The surface this binder covers on a 3-keto-disaccharide hydrolase domain-containing protein is built mostly of β-strands. It offers backbone groups for hydrogen bonding and patches of nonpolar side chains, bordered by polar loops.

The target sequence is: MTVTAGGGDIVSREQFNDFLLHLEFMTPDMPDATGQAKGNSGVFPQGRYEIQVLDSYGIDVPGMGDCGAIYNQFASLVNACKPPLEWQTYDAIFRAARVGESGEIEENARVTVLQNGIVIQNNVQMLGATGGATDEGAAEPGPLRLQDHGNPVKYRNIWLYRFR

The starting minibinder, 68 residues long, is: MKKITSGGITVDSTAIIDSERIKKAAKNFKESVDEENKEEIQELLKDVLENPEEGIIILDLVPKSELN

Predicted starting complex, target first:
């Protein structure tokens, strides 16, 4: 039986708007894989915005699909990756989209991401839901989602501080 | 020890967190964000630093298939 990408996603039962997130991840040793086939997963605030997880260790100039990118929107400011089989951290401050009195979006969601303590996304205003989003909600709360992309990525020590 | 394997990924849902770790995370953001330090980020972090334990959520993580 072949596991389809996205079929094994892990989600929180809780739903959130604004939060600080901490997690640790470890990419697998996949010496024969390249590009998007190498240690691929993703961390999705509200299930709508992908912070890419990939074995991008050694990439000189990170692209919009490399580890830490807001997928296809913003590349990481620097490549802060550790090698495969080493635990790495993401710490993120996520601020959900803001809606005005008419229900129109006044500000898209913003995210700040630290990888291994190094800022890689600095309060960027995202352009909307990334590919693979669970839904097209904006200001509605959503879960934390960890993407199954067919690679054996490990996660540990996940906690969240919900802002008021 | 709660380990969940779903598809290819594995999650250890045990969280090691306390007020000291929360404060350290908040301070790391304050020290790492650019010199402008957007006012919005500072306001969010103020709550964390003043009330480090009140917002802590230990996530109930499950395979997506269990949500229906």
């Amino acid at each position: 039986m072949t596991v389809t990408a996205g079929g094994g996603d892990i989600v929180s039962r809780e739903q959130f708007n604004d939060f600080l997130l901490h997690l640790e991840f470890m990419t697998p040793d996949m010496p024969d894989a390249t590009g998007q086939a190498k240690g691929n997963s993703g961390v999705f605030p509200q299930g709508r915005y992908e912070i890419q997880v990939l074995d991008s260790y050694g990439i000189d100039v990170p692209g919009m699909g490399d580890c830490g990118a807001i997928y296809n929107q913003f590349a990481s400011l620097v490549n802060a990756c550790k090698p495969p089989l080493e635990w790495q951290t993401y710490d993120a401050i996520f601020r959900a989209a803001r809606v005005g009195e008419s229900g129109e979006i006044e500000e898209n969601a913003r995210v700040t991401v630290l990888q291994n303590g190094i800022v890689i996304q600095n309060n960027v205003q995202m352009l909307g839901a990334t590919g693979g989003a669970t839904d097209e909600g904006a200001a509605e709360p959503g879960p934390l989602r960890l993407q199954d992309h067919g690679n054996p990525v490990k996660y540990r020590n996940i906690w969240l501080y919900r802002f008021r | 020890m709660k380990k969940i394997t779903s598809g290819g990924i594995t999650v250890d849902s045990t969280a090691i967190i306390d007020s000291e770790r929360i404060k350290k995370a908040a301070k790391n953001f304050k020290e790492s964000v650019d010199e402008e330090n957007k006012e919005e980020i500072q306001e969010l972090l103020k709550d964390v630093l003043e009330n480090p334990e009140e917002g802590i959520i230990i996530l109930d993580l499950v395979p997506k298939s269990e949500l229906n």

The binder's second strand pairs with target V153 and Y155, while its C-terminal stretch runs along target D9 to R13. Between these segments, two helices cover target W159, Y161 and F163 and set binder F29 against the patch around target I93.

All structures and outcomes here are computed predictions, judged at the interface, and none is measured. Each design is made from and compared with the baseline, the best design so far.

The first design carries I58→T, and predicted affinity is essentially unchanged. Either side chain at this loop position only grazes target E14, which may explain why a polar replacement is tolerated. Neighbouring binder I57 loses its packing on E14, and the starting design remains the baseline.

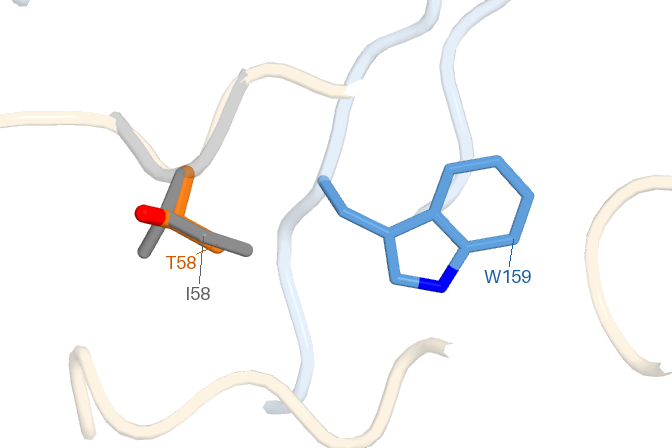
I58→T is shown near target W159, with the old side chain gray, the new one orange and the target blue. Here and below, any dashes link polar atoms that lie close in one sampled model; only those that persist from model to model count as bonds in the text.

With I16→Y, the design is predicted to bind about as well as the baseline. The loop keeps its backbone hydrogen bond to target N157, and the new ring packs against that residue. The added contact brings no evident benefit, and the substitution is not kept.

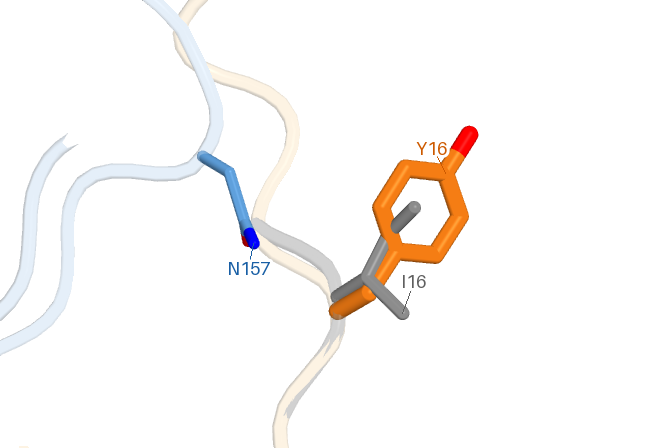
I16→Y is shown beside target N157.

The pair L44→M/L59→I leaves predicted affinity level. In the second helix, methionine lies against target I93 and R95, where leucine met F163. In the loop, isoleucine retains target S12 and L160 but trades F16 for W159. One set of nonpolar contacts seems to stand in for another, and the baseline stays.

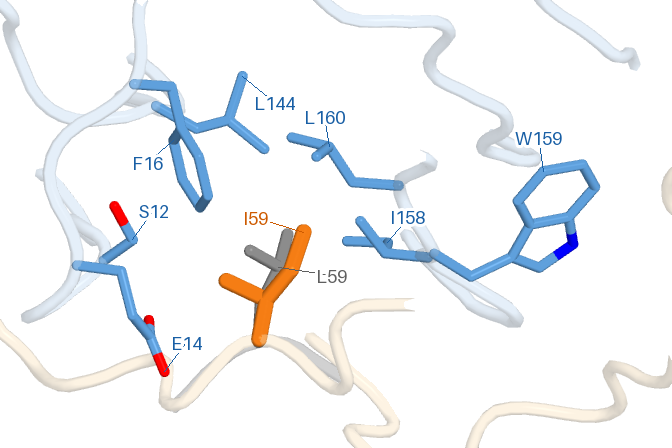
L59→I is shown among target S12, F16, I158, W159 and L160.

A design with K64→G/E66→K is about equally likely to bind, by the model. In the binder's tail, glycine gives up packing on target D9 and V11 but preserves the backbone hydrogen bond with D9. Lysine at 66 forfeits the salt bridge with target R13. New hydrogen bonds from binder S6 and N37 may compensate, or these tail side chains may matter little. Neither substitution is retained.

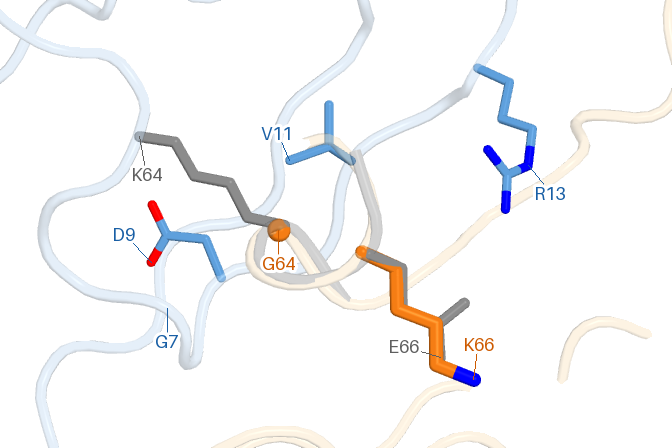
K64→G/E66→K is shown with target G7, D9, V11 and R13.

On making N51→V, predicted affinity decreases. The loop's backbone hydrogen bond to target Y161 survives, while nearby packing shifts: binder I22 loses Y161, and binder I56 gains both Y161 and W159. These exchanges do not clearly explain the decline. Asparagine stays.

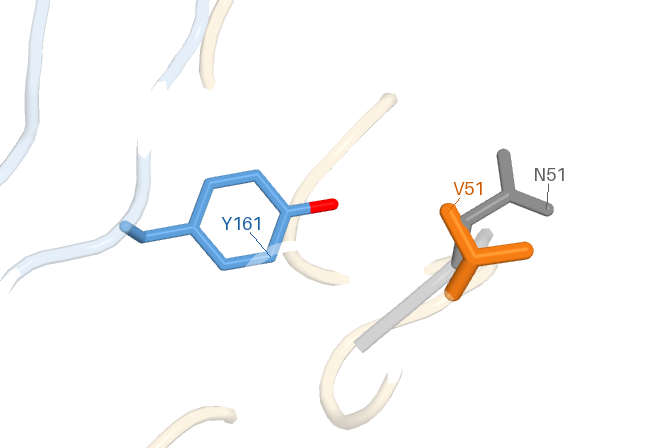
N51→V is shown next to target Y161.

D34→N makes no appreciable difference to predicted affinity. Aspartate, in the loop between the helices, hydrogen bonds to target N122, whereas asparagine hardly reaches it. That bond appears to contribute little in this setting, and the baseline is unchanged.

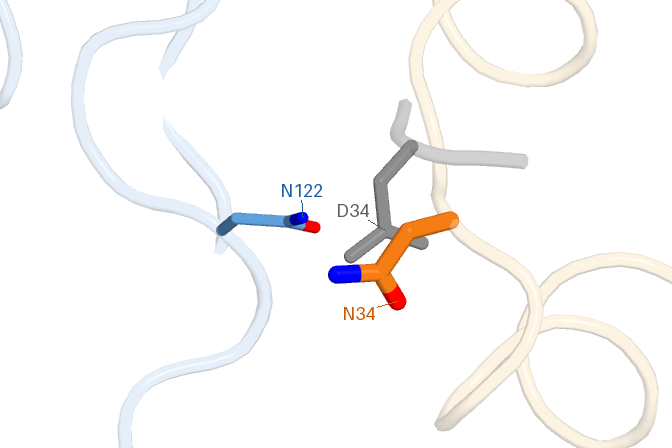
D34→N is shown beside target N122.

The K38→E/E66→K design is expected to be neither a stronger nor a weaker binder. Glutamate in the second helix turns a glancing contact with target N123 into packing and a hydrogen bond, while position 66 again loses its salt bridge to target R13. The effects could cancel, or both could be small. The pair is set aside.

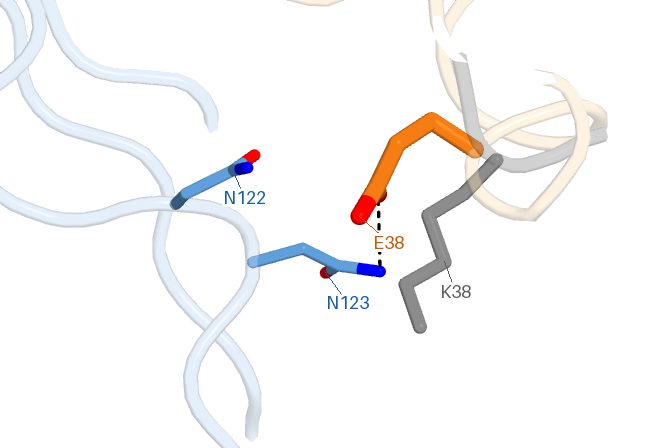
K38→E is shown with target N122 and N123.

With L61→H, the design is predicted to bind worse. Leucine in the third strand rests on target I10 and S12. Histidine leaves both for target I158, and binder L59 loses contact with target L160. A polar ring probably fits this partly nonpolar site less well than leucine, which is retained.

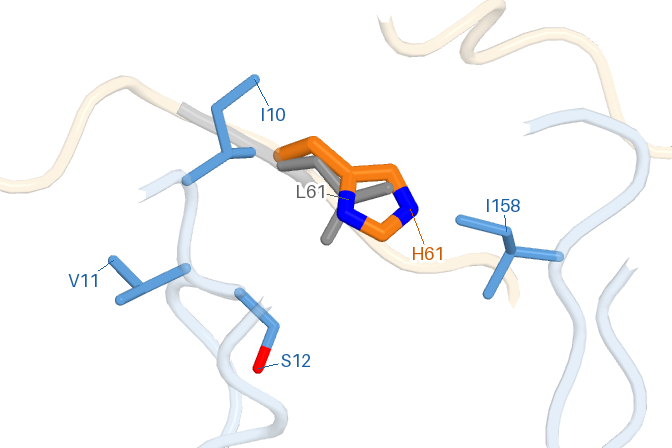
L61→H is shown among target I10, V11, S12 and I158.

With S13→Q, predicted affinity increases. Serine, just past the second strand, has no lasting contact with the target. Glutamine hydrogen bonds to the backbone of target N157 and I158 and packs on I158. Binder D12 also gains a backbone pairing with N157, although its packing on target R156 and the bond from binder I16 to N157 disappear. The longer amide side chain seems to reach backbone groups that serine cannot, helping to extend the strand pairing. This design becomes the baseline.

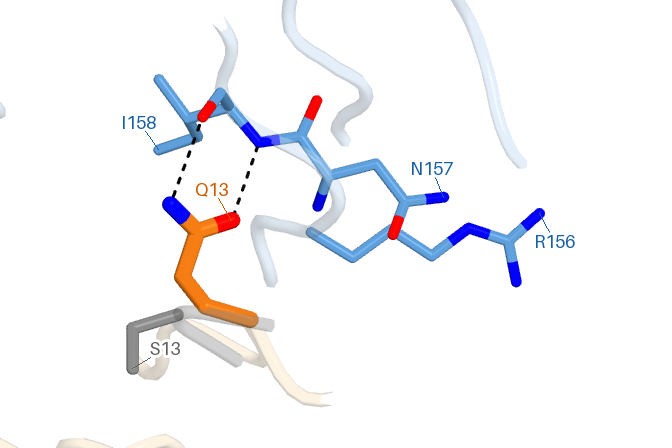
S13→Q is shown with target R156, N157 and I158.

Adding D34→P/L59→P gives a design expected to be a stronger binder. D34 has no persistent target contact in the current baseline, and proline there packs on target N122. Proline at 59 keeps target I158 and L160 but releases F16, while binder I56 gains target W159. Proline restricts backbone motion and may hold these loops in a suitable shape, though neither substitution can be credited alone. Both enter the baseline.

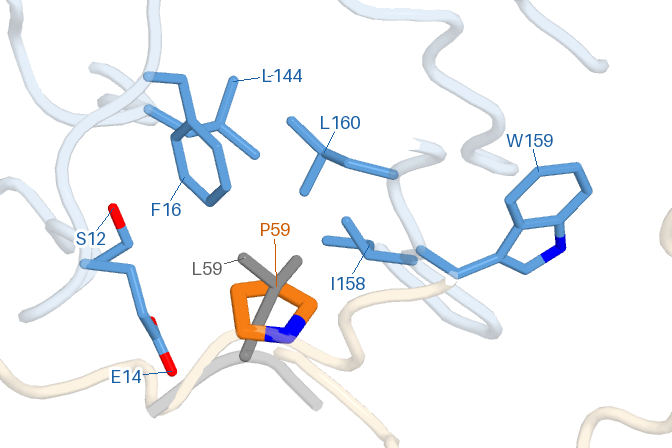
L59→P is shown among target F16, I158, W159 and L160.

For the reversion Q13→S, predicted affinity is lower. The side chain's bonds to target N157 and I158 vanish, along with the pairing of binder D12 with N157. Earlier contacts made by binder V11, D12 and I16 return but apparently do not make up the loss. Glutamine stays.

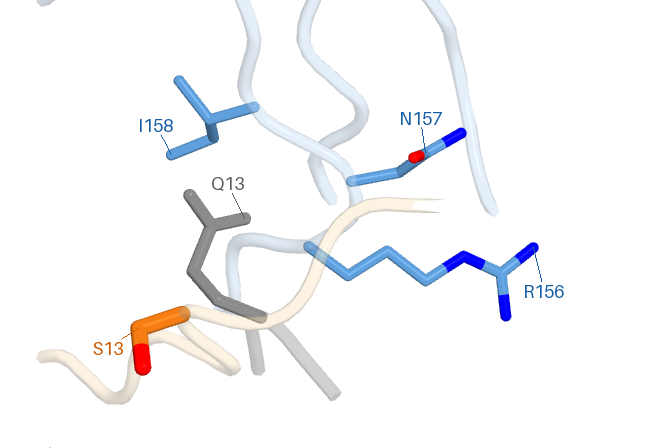
Q13→S is shown beside target R156, N157 and I158.

P63→N leaves the design about as likely to bind, by the model. Proline in the third strand skims target D9 and I10, and asparagine just as lightly brushes G7, G8 and D9. Such marginal contact is consistent with the neutral result, and the baseline keeps proline.

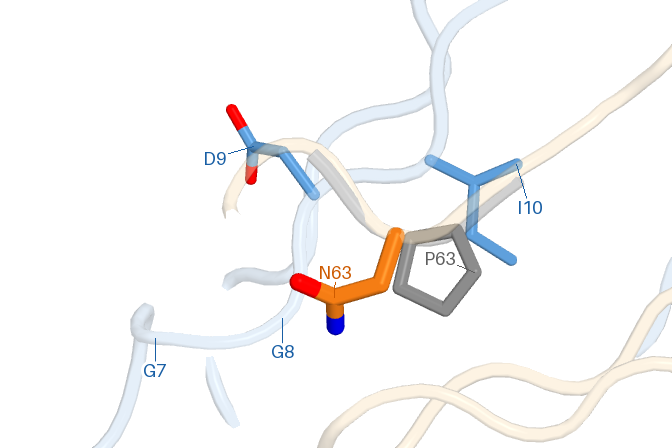
P63→N is shown near target G7, G8, D9 and I10.

The N37→T design is predicted to bind better. Asparagine in the second helix has no stable partner on the target, whereas threonine hydrogen bonds to target N122. Binder E40 exchanges its salt bridge with target R95 for a hydrogen bond to N123, and binder L45 leaves target I93. The compact hydroxyl side chain may help seat the helix against the target's two asparagines. T37 joins the baseline.

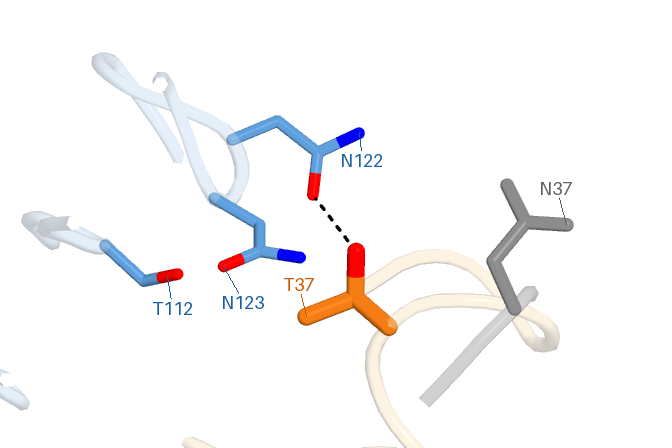
N37→T is shown with target T112, N122 and N123, the old binder overlaid on the new pose.

With V11→P/F29→L, predicted affinity decreases sharply. Proline in the second strand loses valine's packing on target Y155, and binder S6 detaches from target G8 and I10. In the first helix, leucine retains target L20, D91, I93 and L114 but misses A92 and T112, which phenylalanine reaches. Proline lacks a backbone NH and may distort the strand, while leucine probably covers the broad patch less fully. Their shares of the loss cannot be separated, and both are discarded.

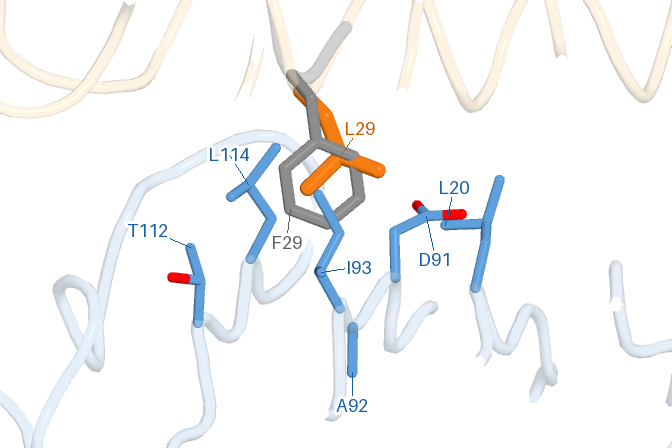
F29→L is shown against target L20, D91, A92, I93, T112 and L114.

D12→Q makes the design less likely to bind, by the model. This strand position keeps its backbone bonds with target Y155 and N157, so its direct contacts do not explain the result. Aspartate's charge may suit nearby target R156, or the packing lost elsewhere, on target N157, V119 and E14, may matter. Aspartate is kept.

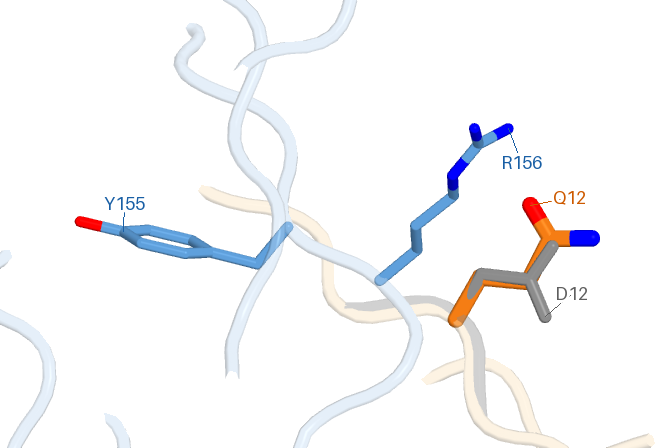
D12→Q is shown with target Y155 and R156.

When Q13→S is made in the baseline containing T37, the design is expected to be a weaker binder. Serine again fails to engage target N157 and I158, and binder D12 again loses its backbone bond to N157. The repeated pattern supports a direct role for glutamine, which remains.

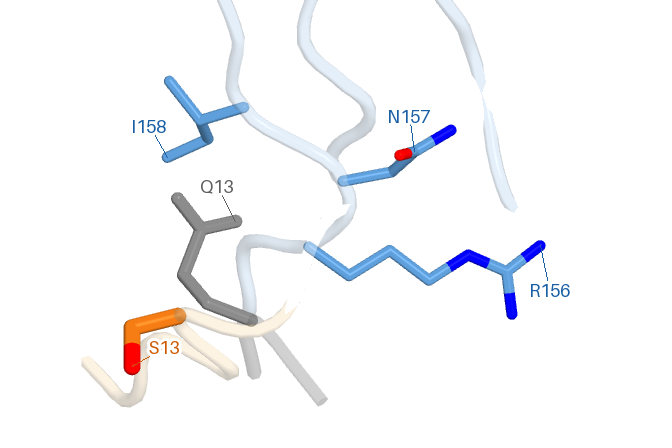
Q13→S is shown near target R156, N157 and I158.

The best design overall carries S13→Q/D34→P/N37→T/L59→P, and its predicted affinity is far higher than that of the start, with a confidently modelled interface.

Its sequence is: MKKITSGGITVDQTAIIDSERIKKAAKNFKESVPEETKEEIQELLKDVLENPEEGIIIPDLVPKSELN

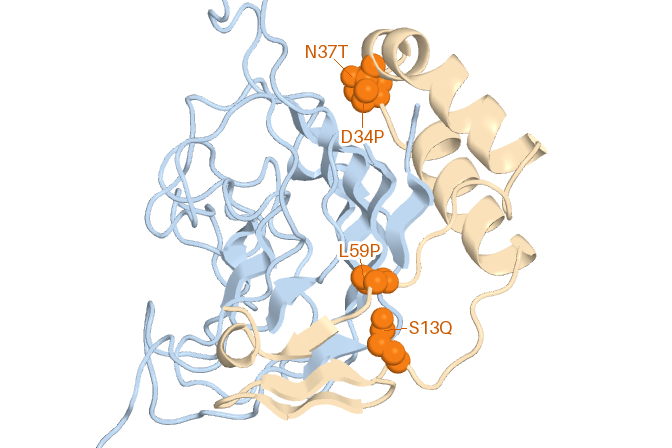
The whole final complex shows the target in pale blue and the binder in pale orange, with side chains that differ from the start as orange spheres.

Against this target, the predictions favor a binder that pairs with the backbone from target V153 to N157 and covers the nonpolar patches nearby. The pairing is best served by aspartate at binder position 12 and by glutamine at 13, long enough to reach the target backbone. Leucine at 61 suits target I10 and S12, and threonine at 37 supplies a hydrogen bond to target N122. Valine at 11 on target Y155 and phenylalanine at 29 on the patch around target I93 are supported jointly, as are the loop prolines at 34 and 59.

Binder positions 16, 58, 63, 64 and 66 tolerate the replacements tried, so an added contact or a lost salt bridge need not change predicted affinity. The predictions disfavor serine at 13, glutamine at 12, valine at 51, histidine at 61 and, most strongly, proline at 11 combined with leucine at 29.